Interviewer: A tyrosine on one strand of the target sits among several side chains of our nanobody. The target is fructose-6-phosphate aldolase from Bacteroidota, possibly just one domain: MYIIKVKGKAKIPDYIQLRDDNFVLIAYFRADRPLKNLDKYGLEGKEEALQEVINQLPFGKIQALDI

The starting nanobody, numbered sequentially along its chain, is: EVQLLESGGGEVQPGGSLRLSCAASGFTISNYILSWYRQAPGKQREWVSTIEIIGATLYAESVKGRFTISRDNAKNTLYLQMSSLRAEDTAVYYCAAEEIYFDSDDDEAIVGRTYWGQGTLVTVKP

Predicted starting complex, target first:
Amino acid sequence: MYIIKVKGKAKIPDYIQLRDDNFVLIAYFRADRPLKNLDKYGLEGKEEALQEVINQLPFGKIQALDI
Amino acid sequence: EVQLLESGGGEVQPGGSLRLSCAASGFTISNYILSWYRQAPGKQREWVSTIEIIGATLYAESVKGRFTISRDNAKNTLYLQMSSLRAEDTAVYYCAAEEIYFDSDDDEAIVGRTYWGQGTLVTVKP
């Protein structure tokens, strides 16, 4: 699974993308909002770990998500 | 009817260049996340490049600096400019369009359907 932080512009906020091992889009959610619904991505109980990854993630960097 | 149609594939010598096109019909590409994938014989399909709705571009490390993804919204067409081609670039190249929907809360998009083209073959001679 991969995580990417996409920088927004003007009226479009920053977003987080989760992508599978084939880079197909799984999730697309606002970077500036509380994490929710992580159970449907197989990340239940990992809210704090994921938030820390997001906080440290540079925009546009494709990073493997090992949490 | 939604369709993606790739073209521009062919045979090329190592170090050569090709430009792939992906013509979309039945939807407007400006509202979609657009990508190129490739699949060599006997291998899994691998991601090559993506252009985001707002225009940011992403590349697989194996093609960075050699391939350029772009789009022409007026022609409803996605492109892949390939240069410095190598034998390992030989594959069937597919375009894909990923749809997202925002609900009233705007917190999380619903990931919609992914549309796939039928592919165009690129052969880089040994």

How do they meet?

Designer: Every structure and binding effect here comes from a predictive model, not a laboratory test. That tyrosine, target Y28, touches binder I33 in CDR1 and I100, F102 and A109 in CDR3. The binder's CDR2 reaches target Q17 and the G8–K9 loop, while its framework meets target F23. Each round alters the best nanobody so far, the parent.

Interviewer: Does I33A/I54V damage the interface?

Designer: Yes, predicted binding suffers. Alanine at 33 loses target Y28, and valine at 54, in CDR2, trades target G8 and K9 for I12. Both side chains shrink, so either could be responsible.

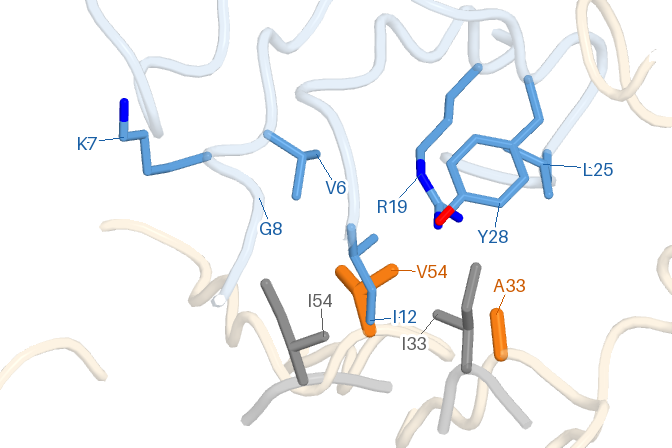
I33A/I54V, with old side chains gray, new ones orange, and target residues including G8, I12 and Y28 blue. Only one of the repeated predictions is pictured each time, with dashes for its possible hydrogen bonds; only those that persist from model to model count as bonds in the text.

Interviewer: How does predicted affinity change with I54L/D107G?

Designer: It rises, making this the parent. Leucine keeps target G8 and K9, adds I12, and hydrogen-bonds to K9 through its backbone. In CDR3, glycine keeps the backbone bond to target R30 but gives up salt bridges to R33 and K36; binder D106 picks up the latter. Leucine may fit the loop better, though neither substitution is isolated.

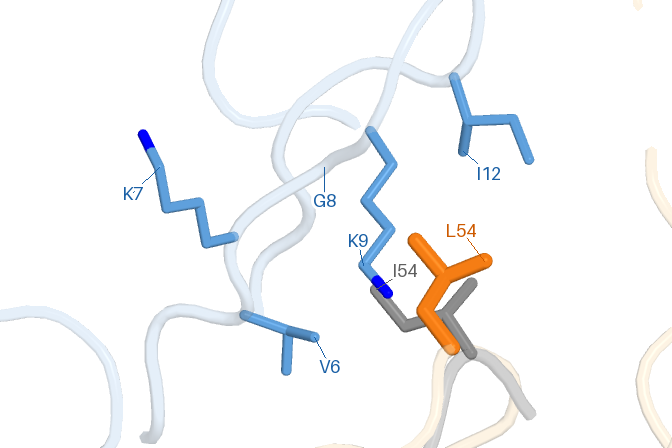
I54L beside target G8, K9 and I12.

Interviewer: Would the binder hold on more firmly with F102L?

Designer: No, less firmly, the model predicts. The CDR3 phenylalanine rests against target Y15 and Y28, whereas leucine only grazes Y15. Spanning both tyrosines probably takes a broad ring.

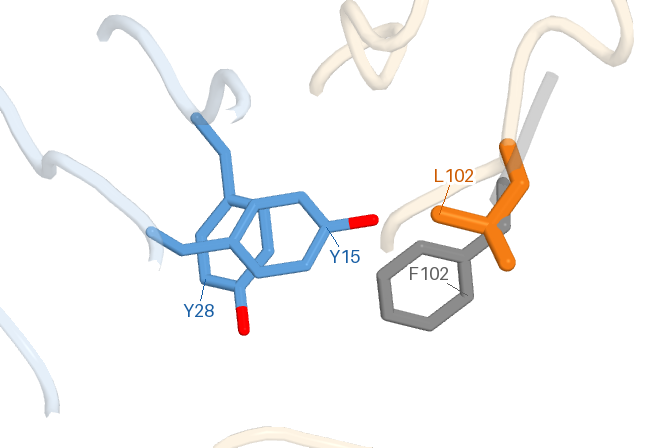
F102L with target Y15 and Y28.

Interviewer: True or false: the I110T variant and the parent bind about equally?

Designer: False; it is predicted to bind better and becomes the parent. Neither side chain at this CDR3 position has a lasting target contact, so the cause is unclear. Nearby contacts shift: binder D106 and G107 now make backbone hydrogen bonds to target R30 and Y15, and binder E108 leaves target F29 and pairs with R33.

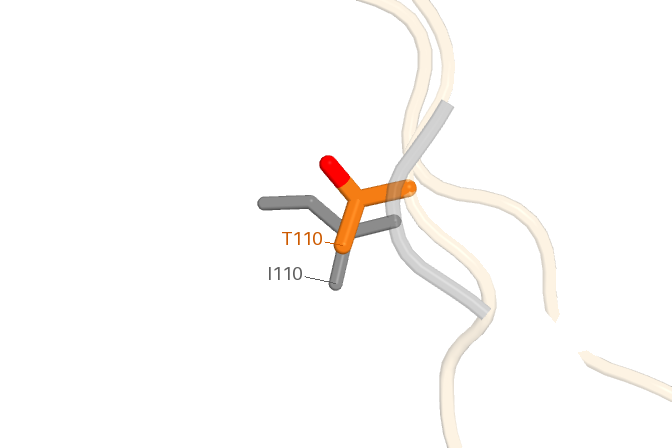
I110T, with no target residue near enough to show.

Interviewer: Does E98F/V111Y harm binding?

Designer: Yes, predicted binding suffers badly. In the parent's CDR3, E98 forms a salt bridge with target R19 and a hydrogen bond to the L25 backbone, while V111 nestles against target L25, A27 and Y28. The variant cannot be placed reliably, so lost charge pairing and crowding are only possible explanations.

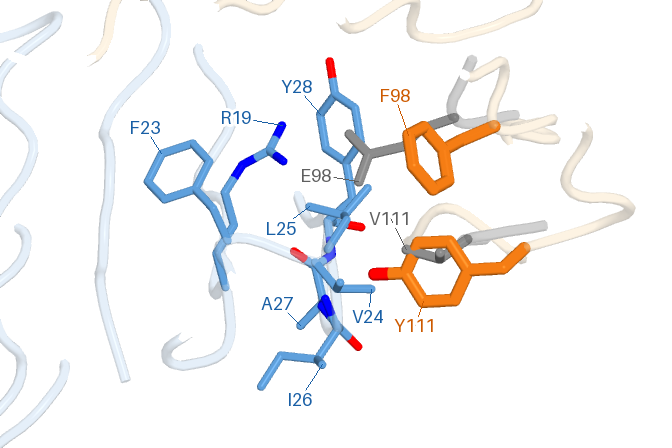
E98F/V111Y with target R19, L25, A27 and Y28.

Interviewer: Describe the effect of G107T/E108Y.

Designer: Predicted affinity falls sharply. Position 107 swaps its backbone bond from target Y15 to R30. Tyrosine at 108 lies against target F29 and K36 but forfeits the R33 salt bridge, and binder D106 loses target R30. The loop may need glycine's flexibility, glutamate's charge or both.

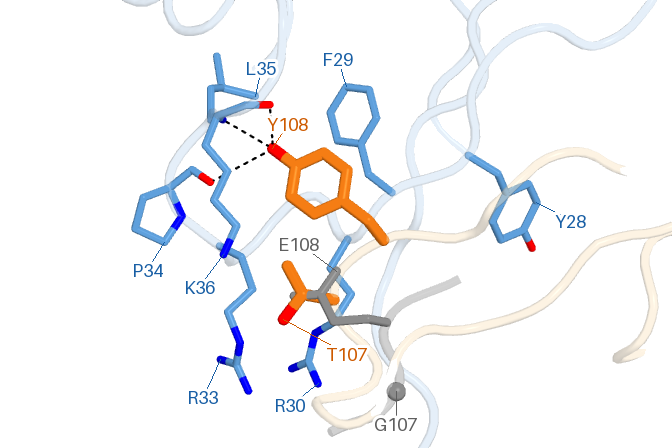
G107T/E108Y with target F29, R30, R33 and K36.

Interviewer: Would E52F give a firmer hold?

Designer: No, a far weaker one is predicted. This CDR2 glutamate hydrogen-bonds to target Q17. Phenylalanine touches target V6 and Q17 but cannot make that bond, and several polar CDR3 contacts disappear too. Covering a polar amide with a ring is probably a poor exchange.

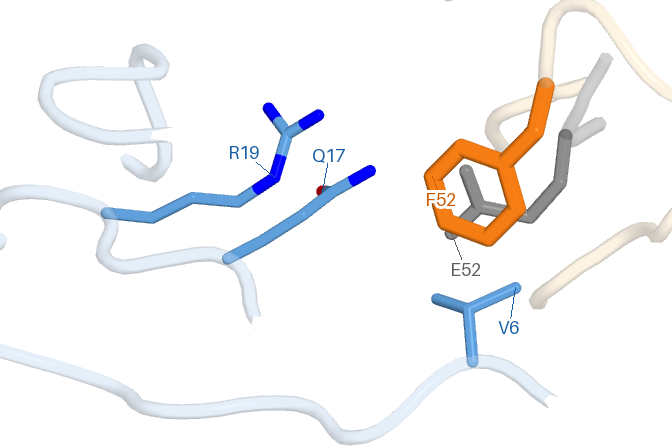
E52F with target V6, Q17 and R19.

Interviewer: Suppose I claim T50Q/A109Y leaves binding about the same.

Designer: False; modelled binding is far worse. In CDR2, T50 only skims target R19 and F23, while glutamine bonds to Q17. Tyrosine at 109 keeps target Y28 and adds Y15. But binder L54 loses target G8 and K9, and binder I100 loses target L25, suggesting that added bulk unsettles the fit.

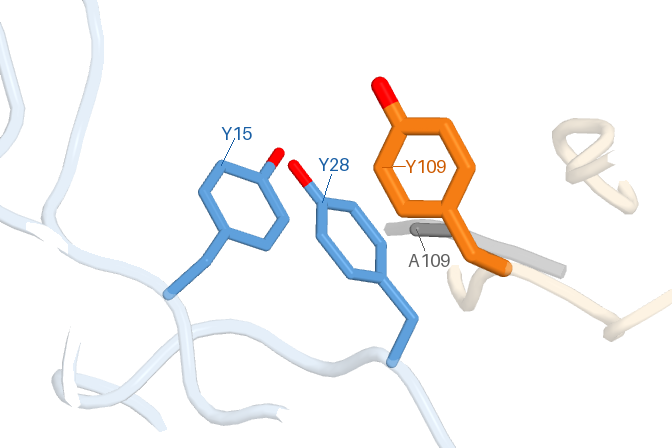
A109Y with target Y15 and Y28.

Interviewer: Is E52Q damaging?

Designer: No, it is expected to benefit binding, and it carries forward. Glutamine keeps the hydrogen bond to target Q17, and binder L58 gains target F23. A neutral amide offers the same reach and may be easier to bury than a charge.

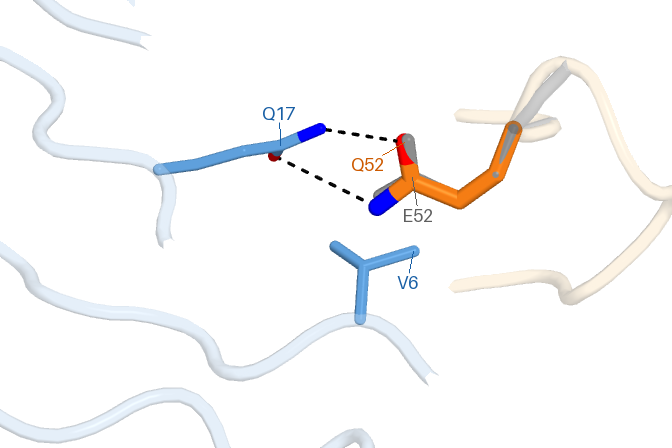
E52Q with target V6 and Q17.

Interviewer: What does L58W do to affinity?

Designer: Predicted affinity falls. This CDR2 leucine sits against target I4, F23, G60 and I62. Tryptophan loses G60 and spreads onto target V6 and Q17. The contacts alone don't explain the drop, though the ring may be too bulky.

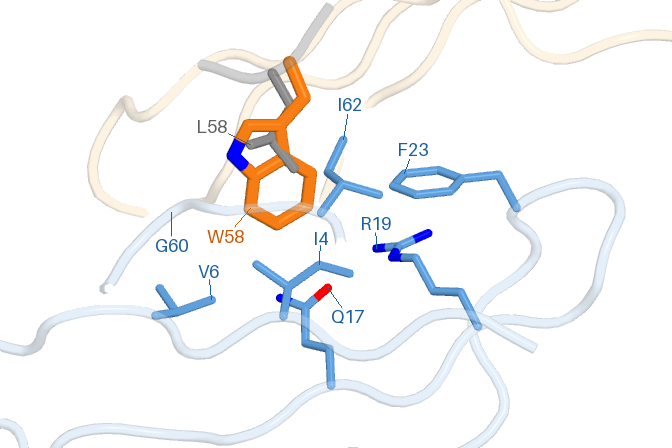
L58W with target I4, V6, Q17, F23, G60 and I62.

Interviewer: Would Y59E/I100W tighten the grip?

Designer: No, the predicted grip loosens. Position 59 in CDR2 scarcely reaches target I62 either way. Tryptophan at 100 keeps target Y28 but loses L25, and binder F102 comes off target Y28. Disturbed packing there is plausible, but the new charge could also matter.

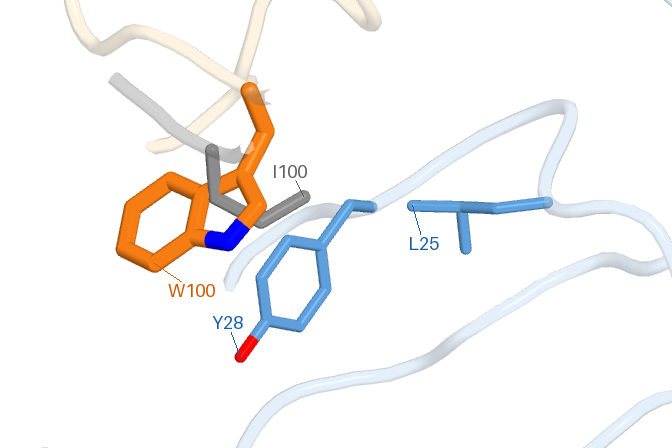
I100W with target L25 and Y28.

Interviewer: True or false: T50Q alone binds about like the parent?

Designer: False; computed binding is far worse. Glutamine merely brushes target Q17, R19 and F23, and binder L58 loses target F23. Space here seems to suit the smaller threonine. This could account for the earlier pair's result, leaving A109Y unresolved.

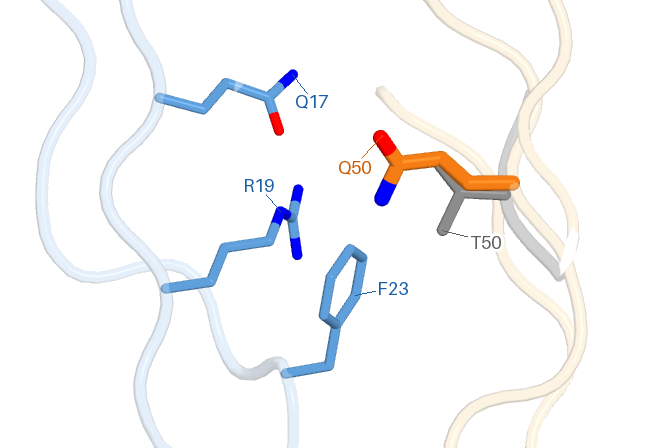
T50Q with target Q17, R19 and F23.

Interviewer: Does Y59N/D106T hurt the interface?

Designer: No, predicted binding holds, and the parent stays. Position 59 remains marginal to target I62. Threonine at 106 keeps the bond to target R30, presumably because it comes from the binder's backbone.

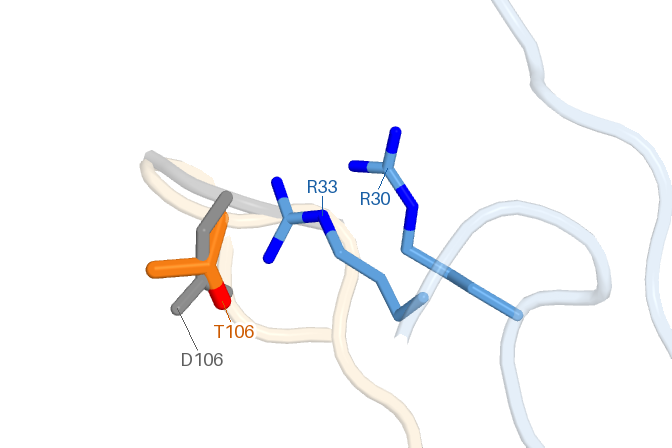
D106T with target R30 and R33.

Interviewer: How does affinity respond to Q52S?

Designer: Predicted affinity falls steeply. Serine loses the bond to target Q17 and hardly reaches V6. It is polar, but apparently too short.

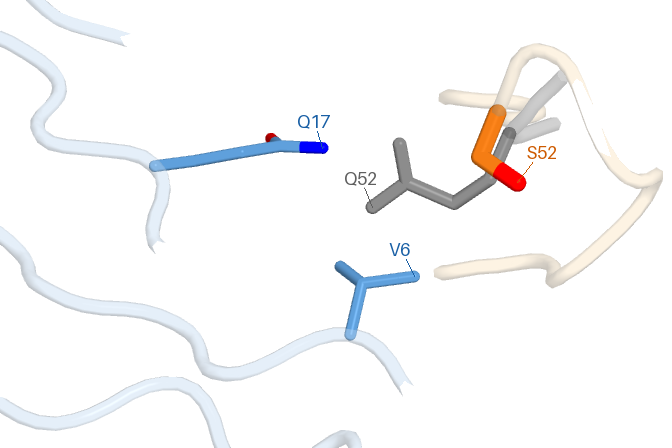
Q52S with target V6 and Q17.

Interviewer: Would L58I hold the target more firmly?

Designer: No, about as firmly in the prediction, so the parent stays. Isoleucine keeps target F23 and I62 while dropping I4 and G60, suggesting the first pair matters more.

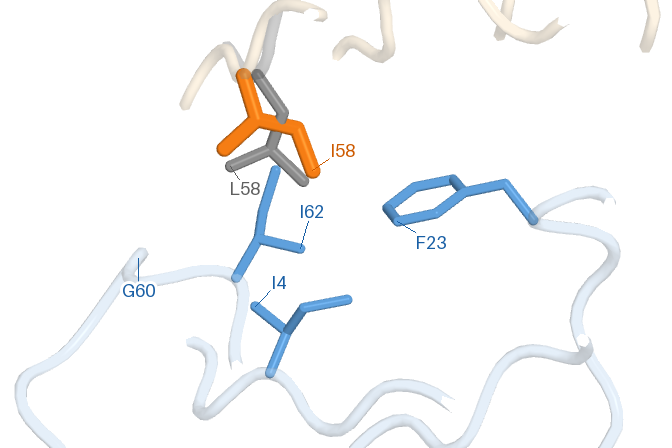
L58I with target I4, F23, G60 and I62.

Interviewer: My claim is that E98A makes little difference.

Designer: False; it is predicted to bind worse. Alanine still touches target L25 but loses both the bond to its backbone and the R19 salt bridge, so the carboxylate appears to matter.

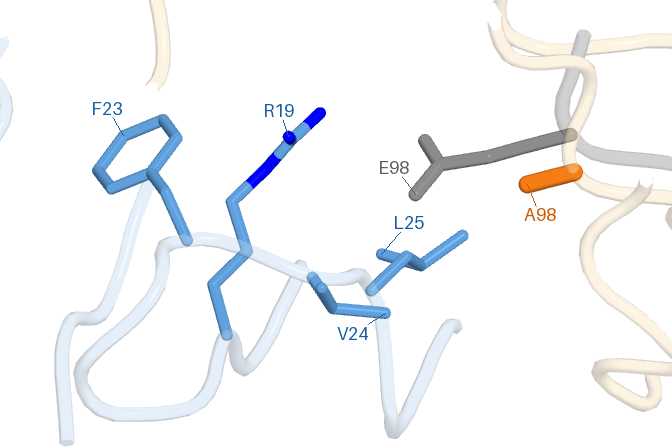
E98A with target R19 and L25.

Interviewer: Which design comes out best?

Designer: The one carrying E52Q/I54L/D107G/I110T, predicted to bind far better than the start, with a confidently modelled interface: EVQLLESGGGEVQPGGSLRLSCAASGFTISNYILSWYRQAPGKQREWVSTIQILGATLYAESVKGRFTISRDNAKNTLYLQMSSLRAEDTAVYYCAAEEIYFDSDDGEATVGRTYWGQGTLVTVKP

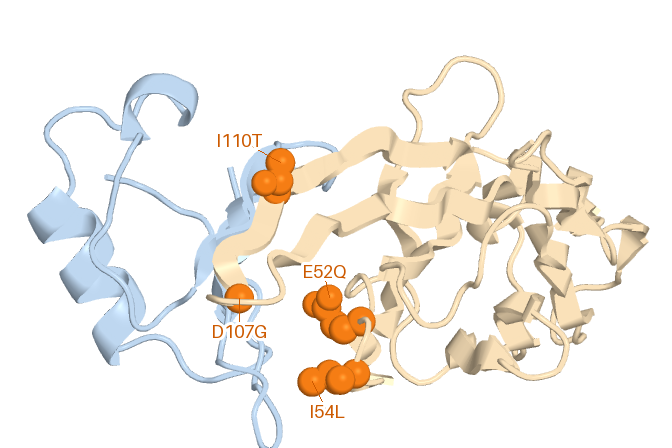
The whole complex, with target pale blue, binder pale orange, and side chains differing from the start as orange spheres.

Interviewer: What does this target want from a binder?

Designer: The predictions favor polar partners with enough reach: glutamine at binder 52 for target Q17, and glutamate at 98 for target R19 and the L25 backbone. Around target Y28, they favor an aromatic ring at binder 102. The best design also keeps aliphatic side chains there at 33, 100, 109 and 111, though these change only in pairs.

Leucine or isoleucine at binder 58 suits target F23 and I62, alongside the unchanged framework residues Y37 and W47. Threonine is preferred to isoleucine at 110. Paired substitutions give weaker support to binder L54 against the target's G8–I12 loop, and to binder G107 and E108 near target Y15 and R33.

They disfavor lengthening binder 50 to glutamine, putting a ring or a short side chain at 52, and removing the acid at 98. Every variant that introduces an aromatic ring fares worse in the predictions, even when it gains contacts.